The target is a cupin type-2 domain-containing protein: MAVMQKVSIEALARQQLERATASGRNAADTVVGGHERVLRQTVIGMLAGAELGEHENPGEASVYVLKGSVRLVAGDEEWDARTGDLLRIPDVRHSLVALADSAVLLTVAKRP

The starting binder is a nanobody, numbered sequentially along its chain: EVQLVESGGGLVQAGGSLRLSCVASGITIAYIEMAWYRQPPGNERDWVATITSRGTDYADSVKGRFTVSRDNAKNTLYLQMNSLEPEDTATYYCWDNLLDIWGQGTLVTVSS

This is the structural model for those sequences.
Amino acid sequence: MAVMQKVSIEALARQQLERATASGRNAADTVVGGHERVLRQTVIGMLAGAELGEHENPGEASVYVLKGSVRLVAGDEEWDARTGDLLRIPDVRHSLVALADSAVLLTVAKRP
Amino acid sequence: EVQLVESGGGLVQAGGSLRLSCVASGITIAYIEMAWYRQPPGNERDWVATITSRGTDYADSVKGRFTVSRDNAKNTLYLQMNSLEPEDTATYYCWDNLLDIWGQGTLVTVSS
């Protein structure tokens, strides 16, 4: 019988912001998934001004703001989101900028 | 732009050692799940080692000989390769689980 793995997202969000302070920019902890799994969920902490530089996702993705405020940038378009908002990430190159000290839950459904 | 750049590959005799580096830009890799893969000539890309916030894991073929680590101050992932064998000959790639980004690779050739 597999052991139920319960994770406090609120606790992880606090932890990733503490780690982001120690690293000077950002930190992340993947709580669901792995290299062989389709579903991936990661809690990311970002200090104000931190950026996850331009990249593409390996599948469909969304970002849910657990705390703070972020900006998703794709080409000439941008979208702001704050605590409680969810952004469906477009299937193009994009970057993510923290407008305030922020924690987000990134969800990716990876293509095989 | 997020980039991973590997270096440290080269020609080494069997029994020798090499240390590979992977310098990250566009994200801070502290606490992020990172991995090394390798592609032997004419073969598929194989998993080598993973580092997470919780620890490390290794493919059976390299356990006890390879060590993955990171230096957060330099935003750099390392692979220490000891007791190298001709079968370790491959292009070695750094991989970032958060954004699914690959480096360009660094060639390791192990001669008899």

All structures and changes in binding described here are computed predictions, and none has been measured.

How does S53V+L99F fare? Binder S53, in CDR2, grazes target R19 and D29, while L99, in CDR3, rests against target H55.

Result: Predicted affinity increases, and this variant becomes the incumbent, the design on which further changes are made. V53 lies against target R19, F99 reaches target L52 as well as H55, and binder Y31 gains target A22 and S23. Both larger side chains probably bury more surface, though their contributions cannot be separated.

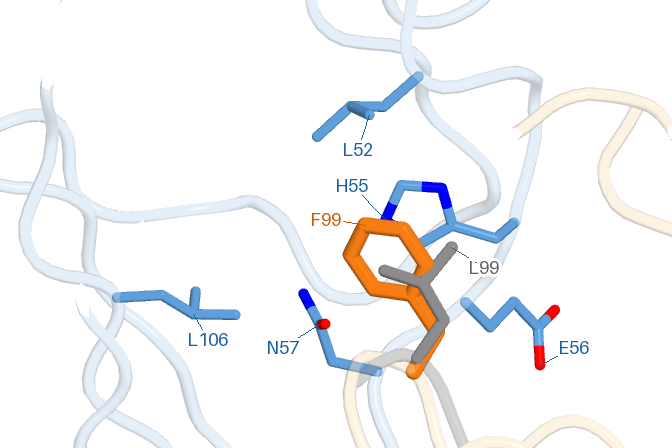
L99F near target L52, H55 and L106, with the old side chain gray, the new one orange and target residues blue. Each close-up shows one of several predicted models, with close polar atoms joined by dashes; the text follows the consensus of the predictions, so the two can differ.

What follows from Y31K+L98I? Binder Y31, in CDR1, contacts target R19, A22, S23 and A27 and pairs its backbone with A28. Binder L98 sits against target strand residues A28, T42 and I44.

Result: The calculation strongly disfavors the variant and finds no reliable pose. Lysine replaces a broad ring with a positive charge near target R19, and isoleucine branches closer to the backbone than leucine. Either could spoil the fit.

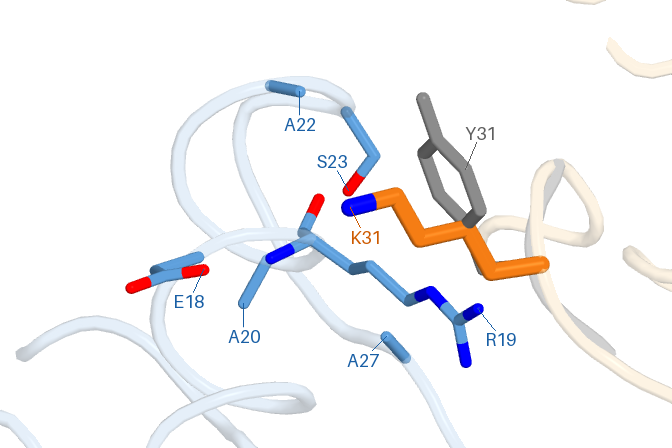
Y31K, overlaid on the incumbent's pose, near target R19, A22, S23 and A27.

What about T28S+V53S? Binder T28 touches target R25 and hydrogen-bonds through its backbone to target N26, while V53 contacts target R19.

Result: Predicted affinity decreases. S28 keeps threonine's contacts, but S53 only brushes target R19 and D29, and binder Y31 loses target A22, S23 and its backbone bond to A28. This suggests that the return to serine at 53 is the costlier change.

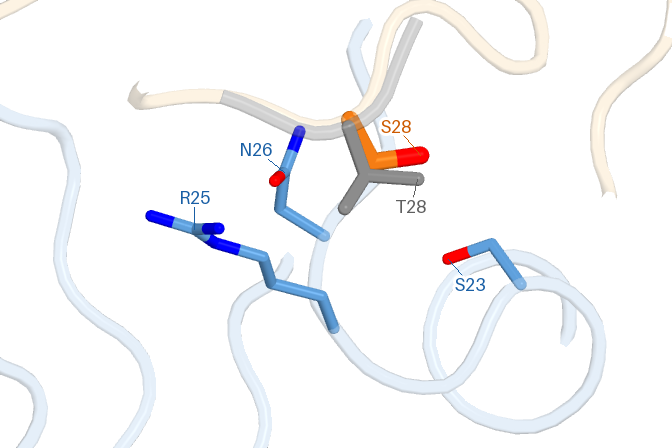
T28S beside target S23, R25 and N26.

How does T28I+V53F compare, enlarging the same binder residues beside target R25, N26 and R19?

Result: It is disfavored by the calculation. I28 adds packing against target N26, and F53 against target D29, but binder Y31 loses its backbone bond to target A28. The added contacts may come at the expense of CDR1's alignment with the target strand.

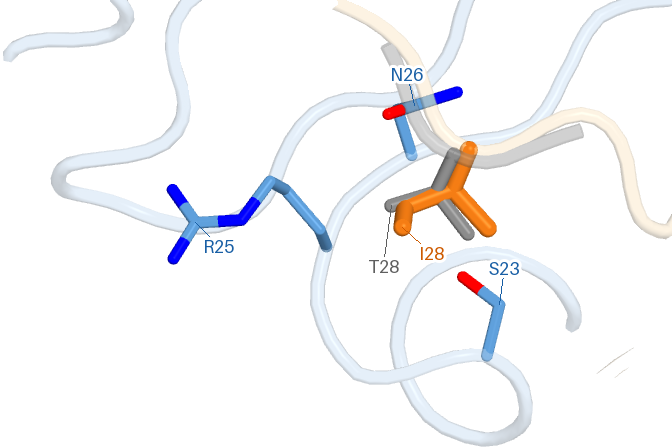
T28I beside target S23, R25 and N26.

What does G26Y+Y31E do? Binder G26 shares a backbone hydrogen bond with target G53, and Y31 lies along the target helix bearing R19, A22 and S23.

Result: Predicted affinity decreases sharply, and no dependable pose emerges. Glutamate might complement target R19, but like lysine it lacks the ring, which may matter more than charge. Tyrosine at 26 could also crowd the backbone pairing.

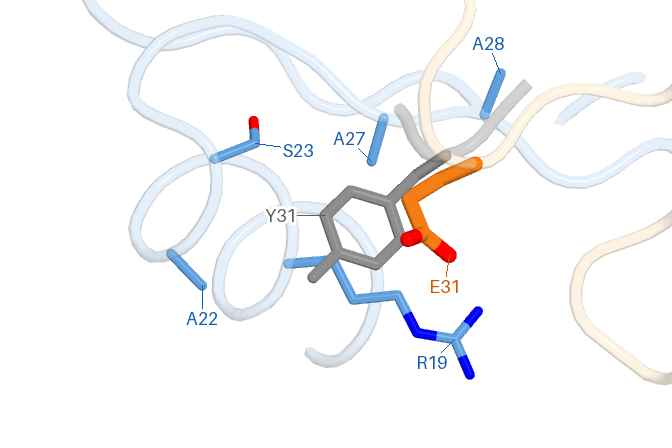
Y31E among target R19, A22, S23, A27 and A28.

What happens with F99S+D100N? Binder F99 contacts target L52 and H55, while D100 forms a salt bridge with target R40 and touches P58.

Result: The calculation disfavors this pair. N100 hydrogen-bonds to the backbone of target E56 and contacts N57 and P58, but S99 hardly reaches the target. The binder shifts, and its V2 loses target G53 and E54. The new contacts apparently cannot make up for a ring and a charge.

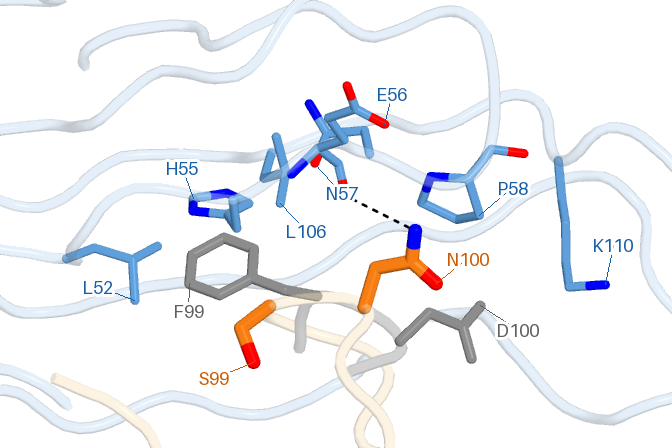
F99S+D100N near target L52, H55, E56, N57 and P58.

How does T28G+L98Y fare? Binder T28 meets target R25 and N26, and L98 nestles among target A28, T42 and I44.

Result: There is a large decrease in predicted affinity, with no trustworthy pose. Tyrosine may be too bulky for leucine's site, and glycine may loosen CDR1.

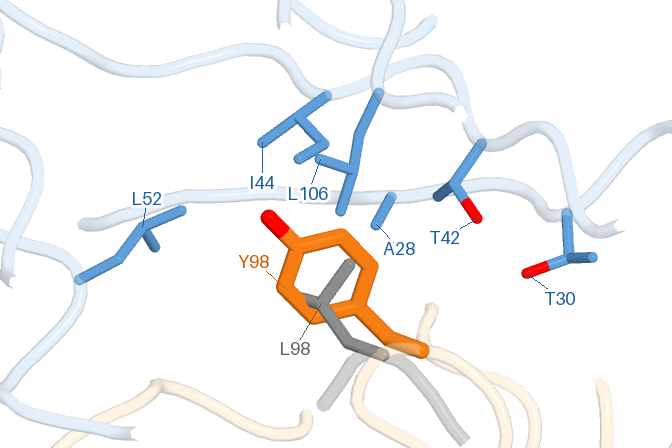
L98Y near target A28, T30, T42 and I44.

What comes of Y31K+N97E? Binder Y31 covers the target helix around A22, while N97 hydrogen-bonds to target T30 and, through its backbone, to R40.

Result: The variant is strongly disfavored by the calculation and cannot be placed with confidence. Losing the Y31 ring is again a plausible cause, although the longer, charged side chain at 97 may contribute.

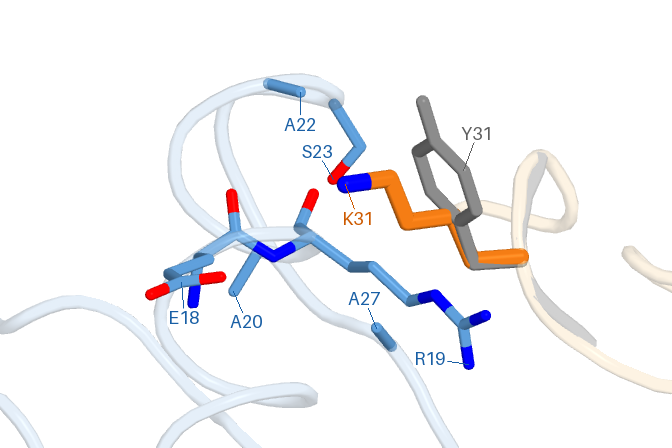
Y31K, superimposed on the incumbent's pose, beside target R19, A22, S23 and A27.

And V53D+F99W? Binder V53 leans on target R19, and F99 on target L52 and H55.

Result: Predicted affinity decreases greatly. Without a reliable pose, contacts offer no explanation. Tryptophan may overfill the site at 99, or aspartate may pay more to shed water than it recovers near target R19.

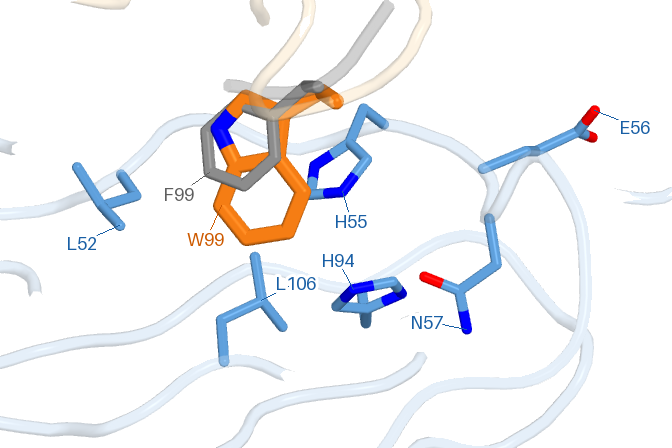
F99W near target L52, H55, H94 and L106.

What is the effect of V53Y+W95L? Binder V53 contacts target R19, whereas W95, in CDR3, has no lasting contact with the target.

Result: The calculation favors this variant, which becomes the incumbent. Y53 still rests on target R19, and L95 makes no steady contact. Elsewhere, binder I32, Y37 and F99 gain target A27, H35 and L106 respectively, while N97 loses its bond to target T30. The benefit seems indirect, perhaps because a smaller residue at 95 lets its neighbors settle.

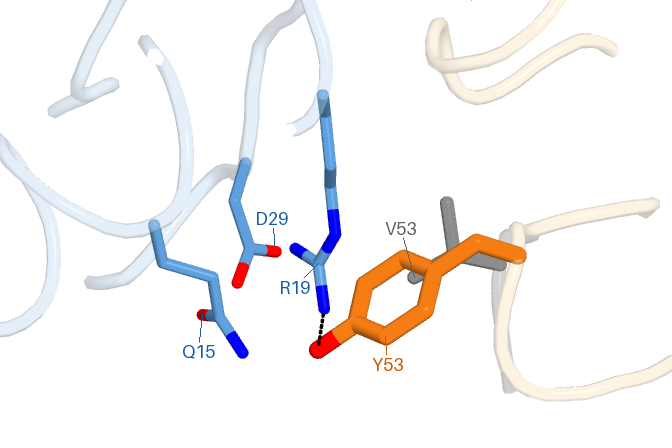
V53Y beside target Q15, R19 and D29.

How does G26R+I101L compare? The backbone of binder G26 hydrogen-bonds to target R25 and G53, while I101 just brushes target H55.

Result: Predicted affinity decreases steeply. R26 loses those bonds and only skims target E51 and G53, and L101 makes no lasting contact. Binder Y53 gains a bond to target D29, but Y31 loses target A22 and A28. A long side chain at 26 probably hinders the backbone's close approach.

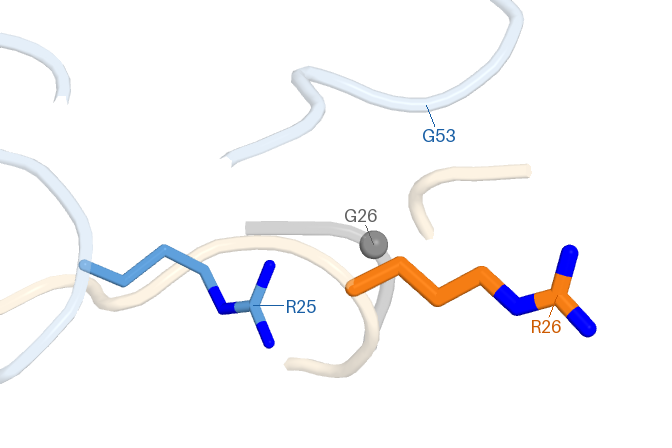
G26R beside target R25 and G53.

What does T28S+Y53Q bring? Binder T28 contacts target R25 and N26, and Y53 lies against target R19.

Result: Predicted affinity increases, making this the incumbent. Q53 hydrogen-bonds to target Q16 and the backbone of A28, while S28 preserves threonine's contacts. Target H35 gains packing from binder L95 and trades a hydrogen bond with binder Y37 for one with D100. Since T28S also appeared in a disfavored variant, glutamine is the likelier source of the gain, seemingly reaching polar partners that serine at 53 cannot.

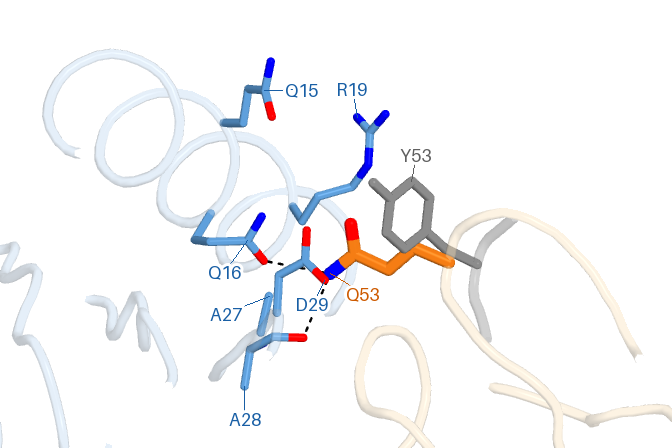
Y53Q near target Q16, R19, A28 and D29.

What happens with I27F+F99N? Binder I27 and F99 both touch target L52, and F99 also meets target H55 and L106.

Result: This pair is heavily disfavored by the calculation. F27 finds no steady partner, and N99 makes only glancing contacts. The pose moves, separating binder E1 from target R93 and binder V2 from target G53 and E54. Disrupted nonpolar packing around target L52 is a likely cause.

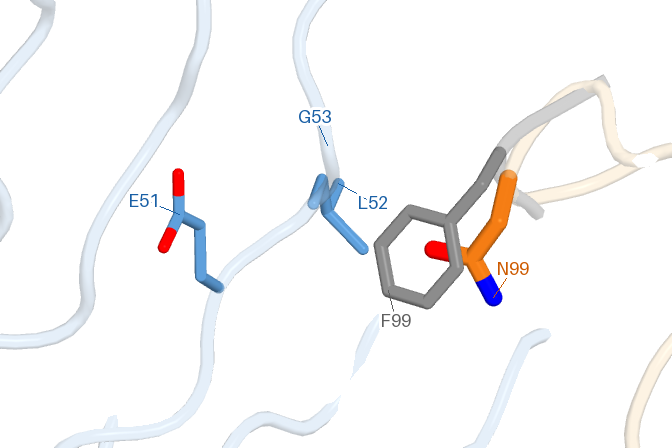
F99N near target E51, L52 and G53, with the incumbent overlaid on the variant's pose.

What about G26N+L95R? Binder G26 bonds through its backbone to target R25 and G53, and L95 rests against target H35.

Result: Predicted affinity decreases. Asparagine keeps the backbone bonds, but R95 scarcely meets target H35, and binder D100 loses its hydrogen bond to H35 and its salt bridge with target K110. These losses point toward arginine, whose positive charge may disturb D100's pairing.

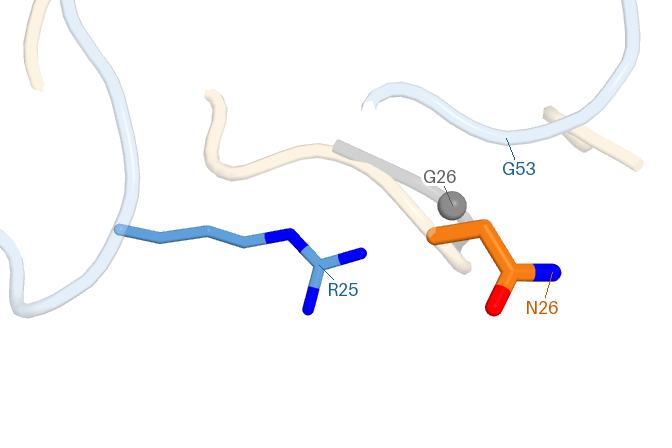
G26N beside target R25 and G53.

How does G26A+F99Y fare? It adds a methyl group to binder G26, next to target R25 and G53, and a hydroxyl to F99, among target L52, H55 and L106.

Result: The calculation strongly disfavors it. Y99 keeps target L52 and hydrogen-bonds to target N26 but leaves H55 and L106. The binder shifts, breaking the backbone bonds from its residues 26 and 2 to target G53 and E54. The hydroxyl may not suit phenylalanine's nonpolar site, though the methyl could also interfere.

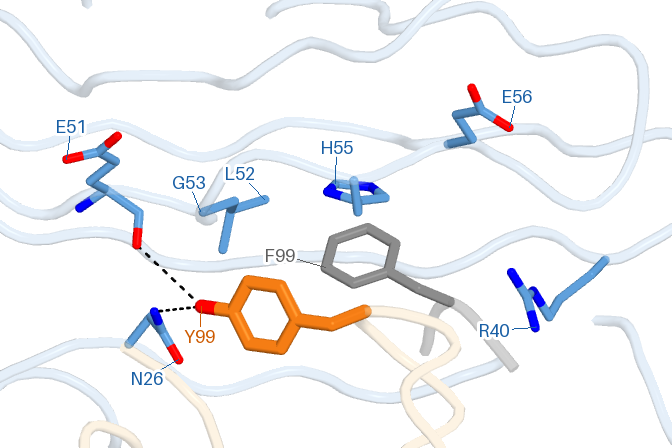
F99Y near target N26, L52, G53 and H55.

What follows from I27T+F99H? Binder I27 sits against target L52, and F99 spans target L52, H55 and L106.

Result: Predicted affinity decreases markedly. T27 merely grazes target R25, H99 retains only target L52, and the pose shifts, costing binder E1 and V2 contacts again. Both replacements are more polar, which probably suits this patch poorly.

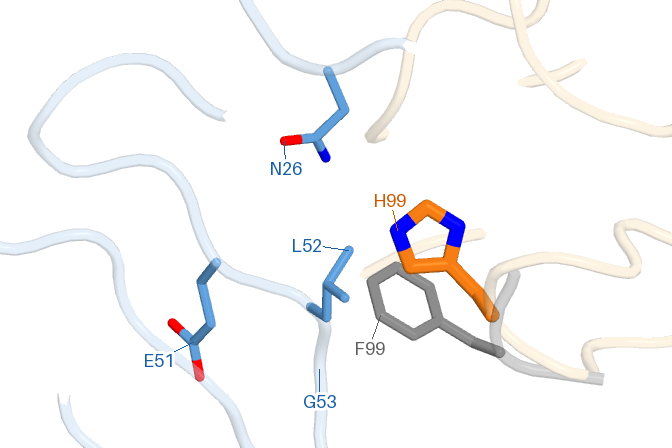
F99H near target N26, E51, L52 and G53, with the incumbent superimposed on the variant's pose.

The best design overall carries T28S+S53Q+W95L+L99F. Its modelled interface is confident, and its predicted affinity is far above that of the start: EVQLVESGGGLVQAGGSLRLSCVASGISIAYIEMAWYRQPPGNERDWVATITQRGTDYADSVKGRFTVSRDNAKNTLYLQMNSLEPEDTATYYCLDNLFDIWGQGTLVTVSS

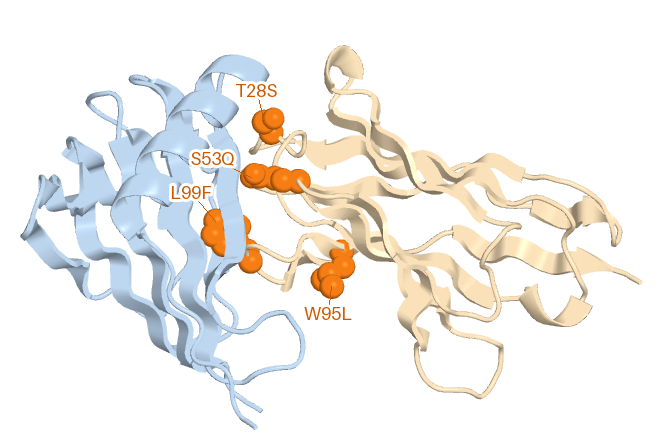
The final complex, with the target pale blue, the binder pale orange and side chains that differ from the start as orange spheres.

Against this target, the predictions favor a nonpolar center: binder L98 against target A28, T42 and I44, F99 against target L52, H55 and L106, and I27 also on target L52. They favor tyrosine at binder 31 along the target helix, and glycine at 26 and a small residue at 28, where the backbone makes the hydrogen bonds. Binder E1 and V2 hold target R93 and the stretch from G53 to H55.

Around that center, the preferred binder has glutamine at 53 to reach target Q16 and A28, leucine at 95 beside target H35, R54 paired with target D29, and D100 paired with target R40 and K110. The predictions argue against charge at binder 31 or 95, bulk at 26, reshaping L98, and polar or larger replacements for F99. Because every variant combines changes, each preference for a single position remains an inference.